A phenylalanine on a beta strand, with leucine, valine and tyrosine close by, gives this site on the PqqD family protein from Methylocystis echinoides its greasy center. The binder was a 116-residue nanobody, numbered sequentially here rather than by an antibody scheme. All the structures and binding outcomes below came from computation, and none was measured.

Target sequence: MQPDCKRVYKRVEGVEFNETHDGMLVYDETGEKVHFVNLTASAILELCDGETDVEDMTNIMQEAFDLPAPPVEEVNECVTVLLSQGLIRVCGQS

Starting nanobody: EVQLVESGGGLVQAGGSLRLFCAASGFTLSDYNVAWLRQAPGKRREWVALITSGGSPSYADSVKDRFTISRDNAKNTVSLQMNSLKPEDTAIYFCARITENNETLWGQGTQVTVSS

A model of the two together, with the target as the first chain:
């Protein structure tokens, strides 16, 4: 998968996103699946709002977690997993 | 061979209490995050409570301070104590085991009916 720092992602419709103490519980009604994602993935999910590109995500995550550099590889890996789970989609791929 | 079975449901008056159990067979339940969800007639299934493998509980806003989720590792169960029950708590209650690889194991559900 090629990194695309201008790509924008959005949480899918019809999925219930529930904040918990240790991350987020995600219920997919259509698939009858429950996912639990950790605090890092939950933060990225919250940023998948259809307006925040990957470059902005990495900068936001760097500041939020007080990291020495933008976590580009970690964000891309997390987005890839969330895509494969059907929890987010590419926004504005028009 | 691997399954979850809910029990403890029934009919209770508003303001009453009920305790649900989720029993696992064929695997060690304490290795997993476990959730309770519920489905009222004609409504979508909704999240109620979660207990992580580390024992950290979380609750939906609608049940917070009335429901308590806990583990009993010796019995290989998770339970949901439901206090101050309201008619809107009427639903089929399901427990679910949550895995890293996107597989969900559901129980068959137990009916809770709260009369006014």

In the starting model, the binder's CDR2 covered the target's T20, H21, D22, L25 and F36, while CDR3 lay along the target strand from V34 to F36. Binder framework residues, including W47 and W106, extended the interface around target Y27. Every substitution below was made in the binder, on the best design so far, and the contact partners named are target residues.

The first mutant was I98V, in CDR3, where the isoleucine rested against V34, H35 and F36. It was predicted to bind the target no differently, so I98 stayed. Valine kept only V34, and some framework contacts shifted, suggesting that the extra methyl group contributed little in this setting.

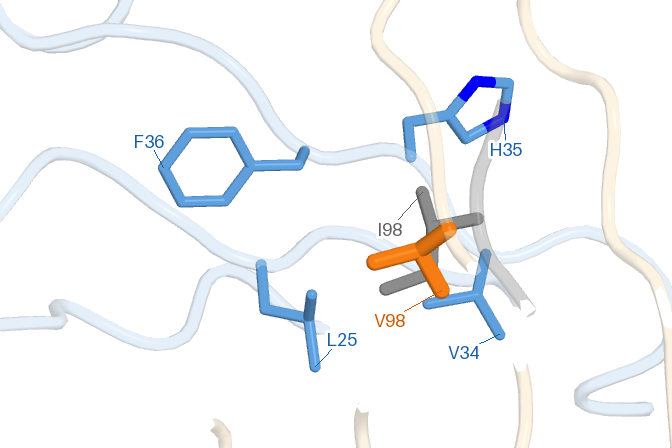
I98V beside target L25, V34, H35 and F36, with the old side chain gray, the new one orange and target residues blue. Dashes in these pictures mark polar contacts in a single prediction; the description keeps to bonds found in a majority of the models.

S56L and E100P came together. S56 in CDR2 hydrogen-bonded to D22, while E100 in CDR3 only grazed Q85. The mutant was a weaker predicted binder and could not be placed reliably on the target. Leucine cannot replace the serine's hydrogen bond and proline restricts a loop's backbone, so either could have been responsible.

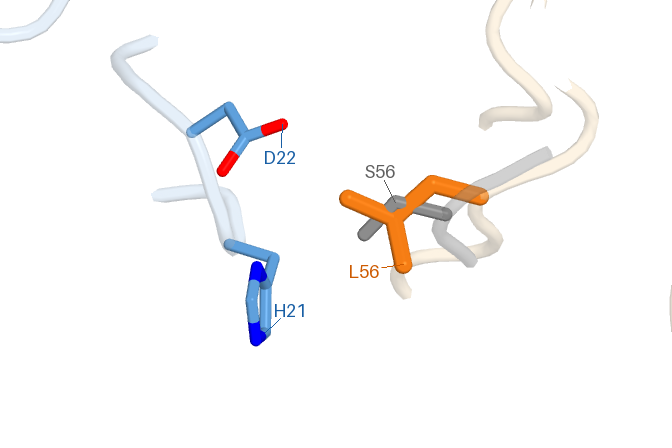
S56L with target H21 and D22.

The next mutant combined L50M and T104V. L50 in CDR2 sat against T20, L25 and F36, and T104 in CDR3 touched V34 and hydrogen-bonded to its backbone. Predicted affinity decreased sharply, and no dependable complex emerged. Valine has threonine's shape without its hydroxyl, and methionine is more flexible than leucine, but their effects could not be separated.

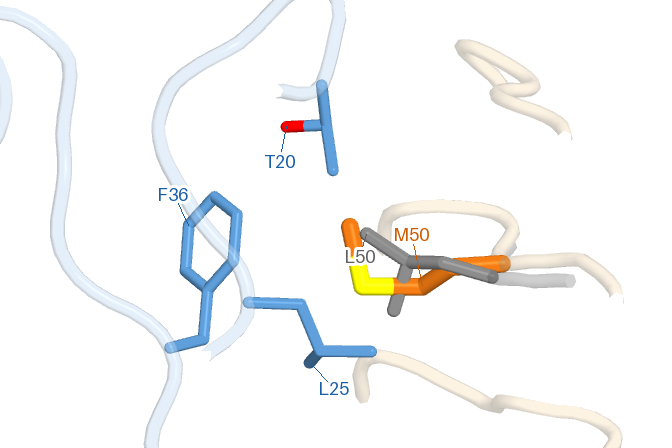
L50M with target T20, L25 and F36.

T52S removed a methyl group from a CDR2 residue that leaned on D22. Its modelled effect was to weaken binding greatly, leaving the binder's position uncertain. Since serine keeps the hydroxyl, the nonpolar bulk was probably what mattered, either for packing or for holding the loop's shape.

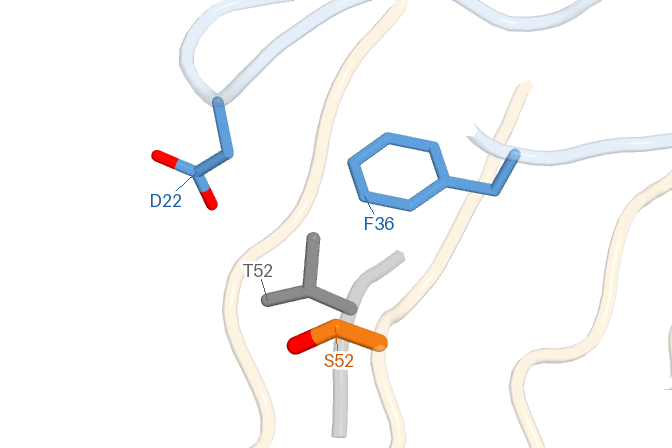
T52S with target D22 and F36.

T52M put a longer side chain at that same position against D22. Introducing it raised the predicted affinity, and this mutant became the best design so far. Methionine kept D22 and also reached F36, although binder I98 lost touch with that ring. Together with the serine result, this suggested that position 52 benefited from nonpolar reach and could do without a hydroxyl.

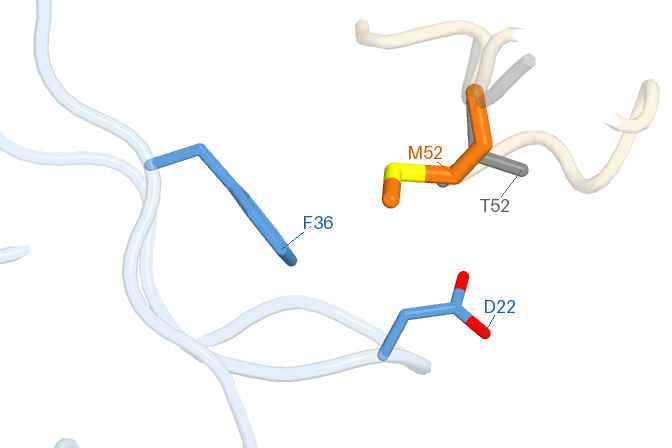
T52M with target D22 and F36.

On the M52 design, I98V was paired with T99Y. I98 now touched only V34, and T99 had no consistent partner. Computed binding was judged equivalent, and neither substitution was kept. V98 met V34, H35 and F36, while Y99 lay against K33 and H35 and made a backbone-to-backbone hydrogen bond with V34. Binder N102 lost its packing against H35, so the added contacts may have been partly a trade.

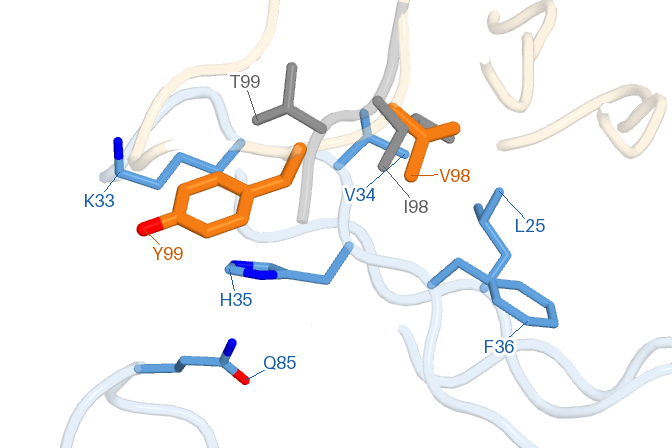
I98V and T99Y with target L25, K33, V34, H35, F36 and Q85.

S56E and S58Y changed two CDR2 serines. S56 hydrogen-bonded to D22, and S58 touched T20 and hydrogen-bonded to the backbone of H21. The pair was predicted to make binding far worse, with no trustworthy placement. Glutamate would put a negative charge beside the target's aspartate, and tyrosine might crowd the target loop, though neither was tested alone.

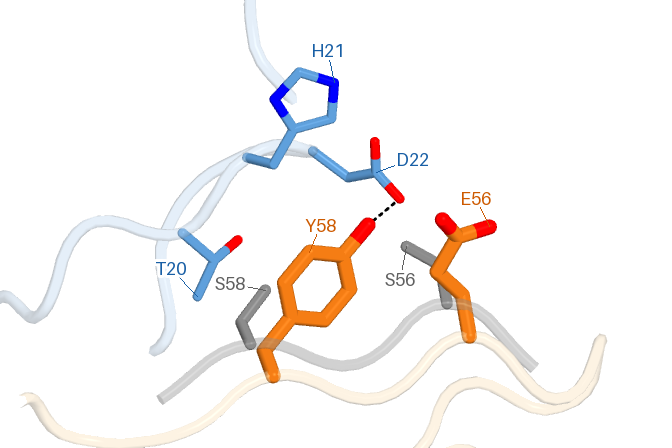
S58Y and S56E with target T20, H21 and D22.

S56Y and I98W replaced the serine bonded to D22 and the isoleucine against V34. This mutant was a much weaker binder in the prediction, and its docking remained unresolved. One or both aromatic rings may have been too large for the available space.

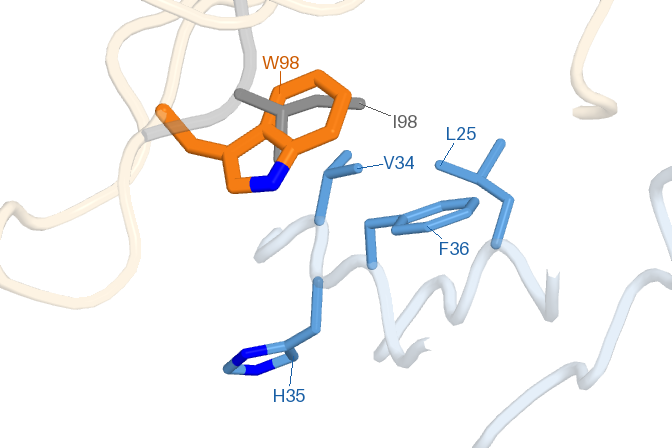
I98W with target L25, V34, H35 and F36.

L50I was then combined with I98M, changing the leucine against T20, L25 and F36 and the isoleucine against V34. Computed affinity decreased. I50 kept L25 and F36 but lost T20, while M98 touched V34 and H35. Binder N102 shifted its packing from H35 to K33, which T104 also reached. This mutant alone could not show which substitution carried the cost.

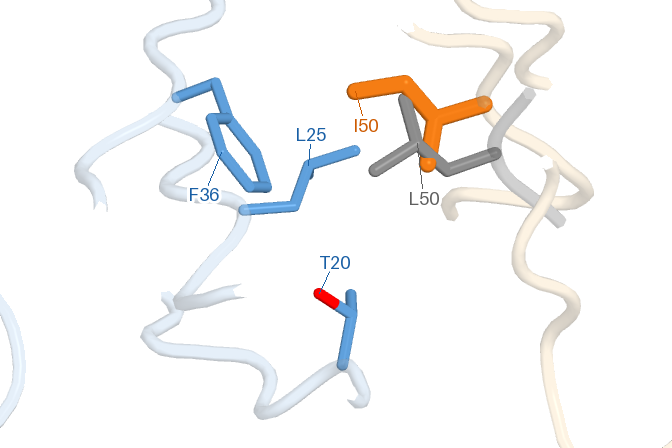
L50I with target T20, L25 and F36.

T104M came by itself, replacing the threonine that touched V34 and hydrogen-bonded to its backbone. It was predicted to weaken binding severely. Methionine spread across E32, K33 and V34, but the hydrogen bond was gone, and several framework contacts rearranged. The likely lesson is that an exposed strand edge needs a polar partner more than extra packing, which also fits the earlier mutant containing T104V.

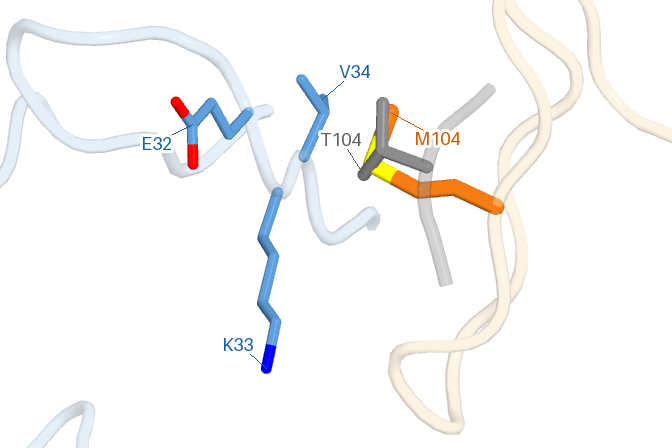
T104M with target E32, K33 and V34.

L50E and S58A altered the leucine over T20, L25 and F36 and the serine bonded to the H21 backbone. Introducing them lowered predicted affinity drastically, and the model gave no credible binding arrangement. Burying a carboxylate against hydrophobic residues is costly, and alanine has no side-chain hydrogen bond to offer, so both were plausible causes.

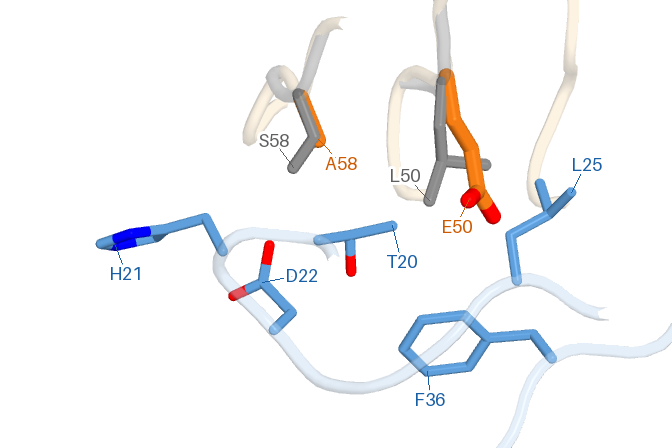
L50E and S58A, laid onto the earlier design's pose, with target T20, H21, D22, L25 and F36.

S58N changed only the serine that touched T20 and bonded to the H21 backbone. Its computed binding was judged about equal to that of the best design so far, so it was not carried forward. Asparagine preserved both interactions, pressed against H21 and added hydrogen bonds to H21 and D22, while binder L50 lost T20. The amide seemed to suit this polar loop, but the richer contacts brought no clear gain.

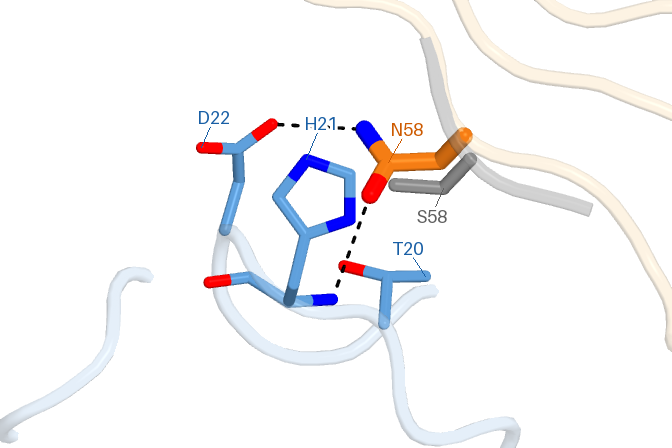
S58N with target T20, H21 and D22.

M52T and S58Y took away the methionine against D22 and F36 and the serine at T20 and H21. The mutant was expected to bind far worse, and its orientation could not be established. Returning to threonine undid an earlier gain, but the starting design had docked with T52, which cast suspicion on the bulky tyrosine.

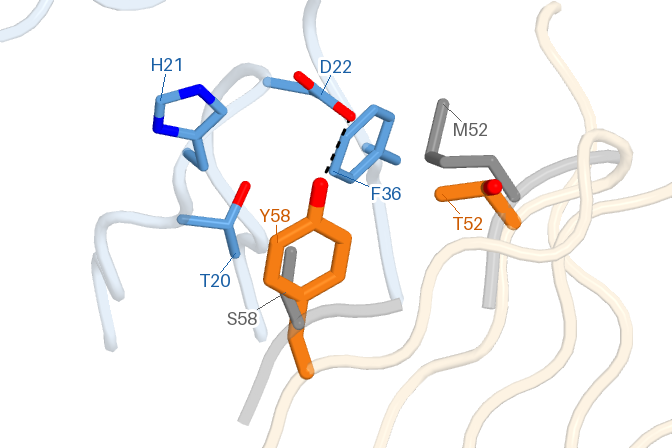
S58Y and M52T with target T20, H21, D22 and F36.

L50I was next tried alone, again replacing the leucine against T20, L25 and F36. It was a weaker predicted binder, so this substitution could account for the earlier decline with I98M. Isoleucine again held L25 and F36 and lost T20. Because S58N had cost the same contact without penalty, a poorer fit from branching nearer the backbone seemed a likelier reason than that loss alone.

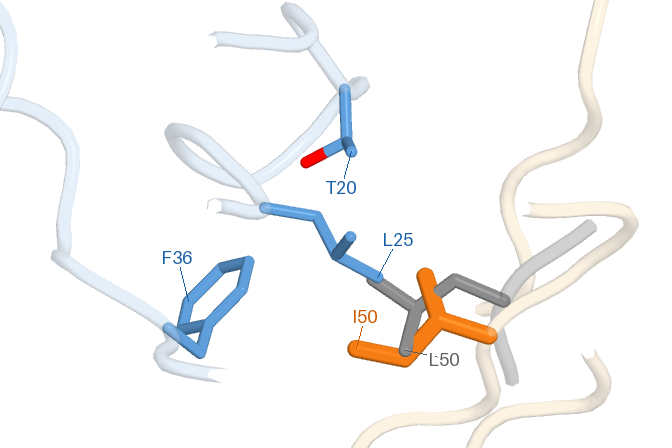
L50I with target T20, L25 and F36.

S58I and A96R replaced the serine at T20 and H21 and a CDR3 alanine that just brushed V34. Modelled affinity decreased steeply, with no convincing complex to inspect. Isoleucine would forfeit the hydrogen bond to the H21 backbone, while arginine would bring a long, charged side chain close to a hydrophobic residue. Either might have been enough.

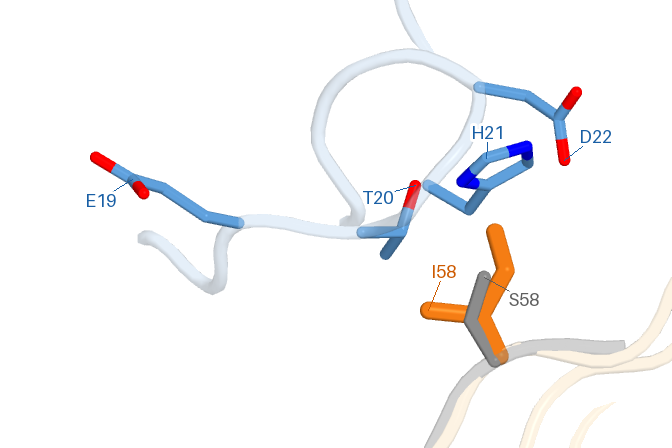
S58I, laid onto the earlier design's pose, with target E19, T20, H21 and D22.

S58N and I98V were then combined, at the serine facing T20 and H21 and the isoleucine against V34. Their predicted effect was to strengthen binding, and both joined M52 in the best design so far. N58 kept the serine's interactions and hydrogen-bonded to D22, and V98 met V34, H35 and F36. In the framework, W47 picked up packing and a backbone hydrogen bond with Y27, while L37 and R45 left that residue. Each substitution had been neutral alone, though I98V was tested that way before M52 arrived. The pair may have let the binder settle better, but neither could take the credit.

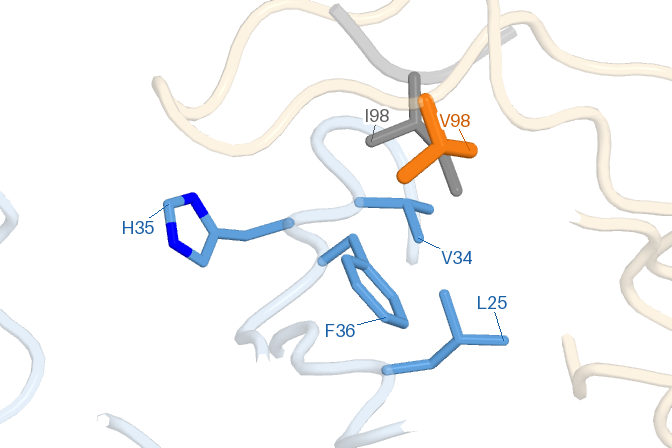
I98V with target L25, V34, H35 and F36.

On that design, S56G and N102F replaced the serine bonded to D22 and the CDR3 asparagine against H35. Introducing them greatly lowered computed affinity. Glycine hardly reached D22, while phenylalanine touched H35, Q85 and L87. The lost hydrogen bond or a looser CDR2 could explain the drop, although the new ring might also have been a poor fit.

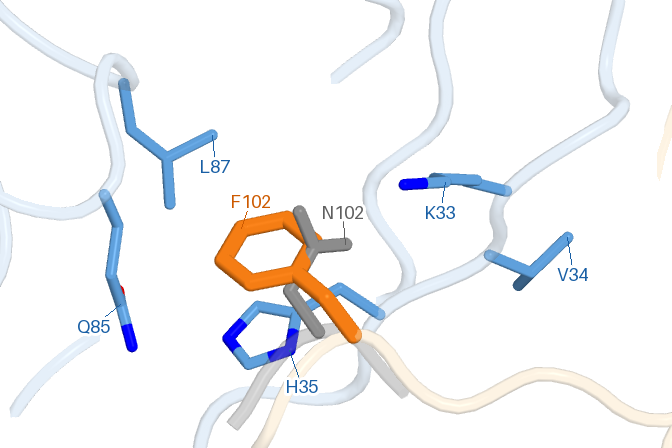
N102F with target K33, V34, H35, Q85 and L87.

N33S shortened a CDR1 residue that made only glancing contact with F36. Its predicted binding was judged worse. Serine had no lasting target contact, and the framework shifted, with W47 losing Y27 as L37 and R45 regained it. The direct contacts explained little, though the asparagine may have supported the neighboring binder loops.

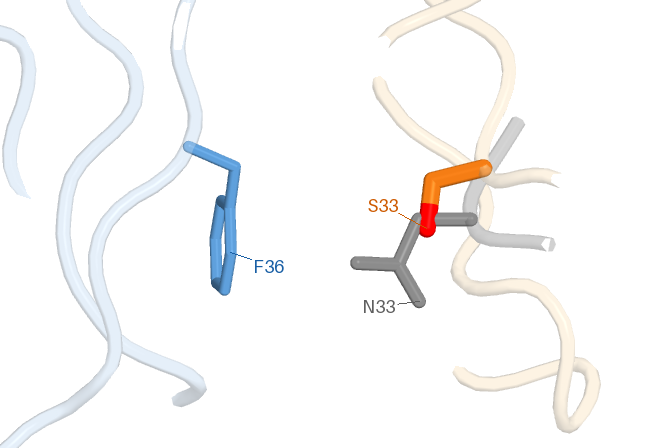
N33S with target F36.

L50K replaced the leucine that now rested on L25 and F36. It was predicted to make the binder bind far worse. Lysine touched T20 and F36 and formed a salt bridge with D22, but it lost L25, and binder W47 again lost Y27. The salt bridge apparently could not pay for putting a charge on the hydrophobic patch.

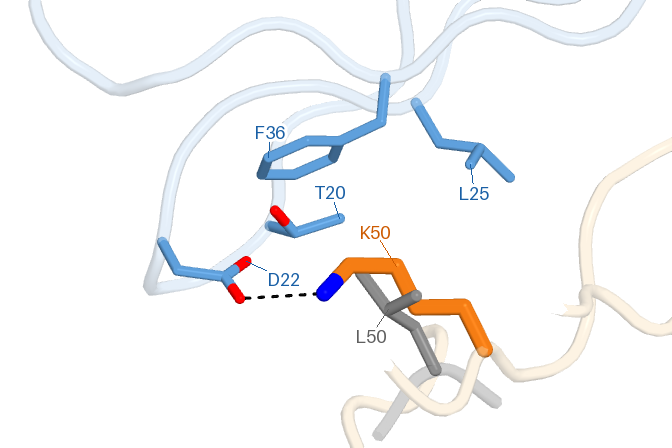
L50K with target T20, D22, L25 and F36.

The best design overall carried T52M, S58N and I98V. It was predicted to bind far better than the starting nanobody, with moderate confidence in the modelled interface.

Final nanobody: EVQLVESGGGLVQAGGSLRLFCAASGFTLSDYNVAWLRQAPGKRREWVALIMSGGSPNYADSVKDRFTISRDNAKNTVSLQMNSLKPEDTAIYFCARVTENNETLWGQGTQVTVSS

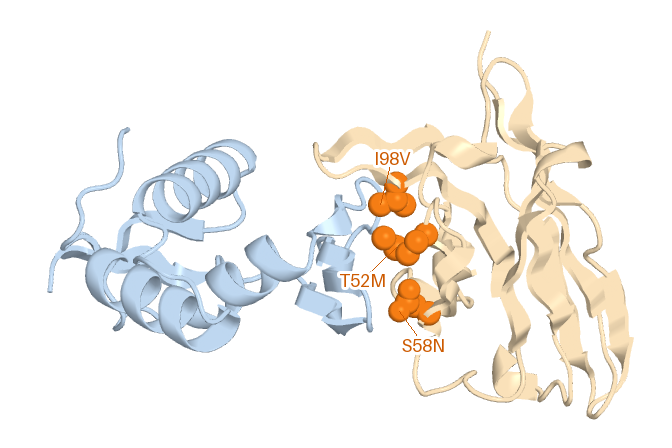
The whole final complex, with the target pale blue, the binder pale orange and the side chains that differ from the start as orange spheres.

For this target, the predictions favored nonpolar side chains fitted closely over L25, V34 and F36: leucine at binder position 50, methionine at 52 and valine at 98, the last helping only when paired with N58. Around that patch they favored compact hydrogen-bonding residues, with binder S56 at target D22, N58 at D22 and the H21 backbone, and T104 at the V34 backbone. Framework W47 and W106 and the R44 salt bridge to target E16 completed the modelled interface, but those positions were never varied.

The predictions argued against charge or beta branching at position 50, shrinking 52 or binder N33, and giving up the hydroxyl at 104. Replacing S56 and putting bulky side chains at 58 also fared poorly, though only in double mutants. Extra contacts, even a salt bridge, were no guarantee of better predicted binding when they displaced a good hydrophobic fit or a hydrogen bond to the target's backbone.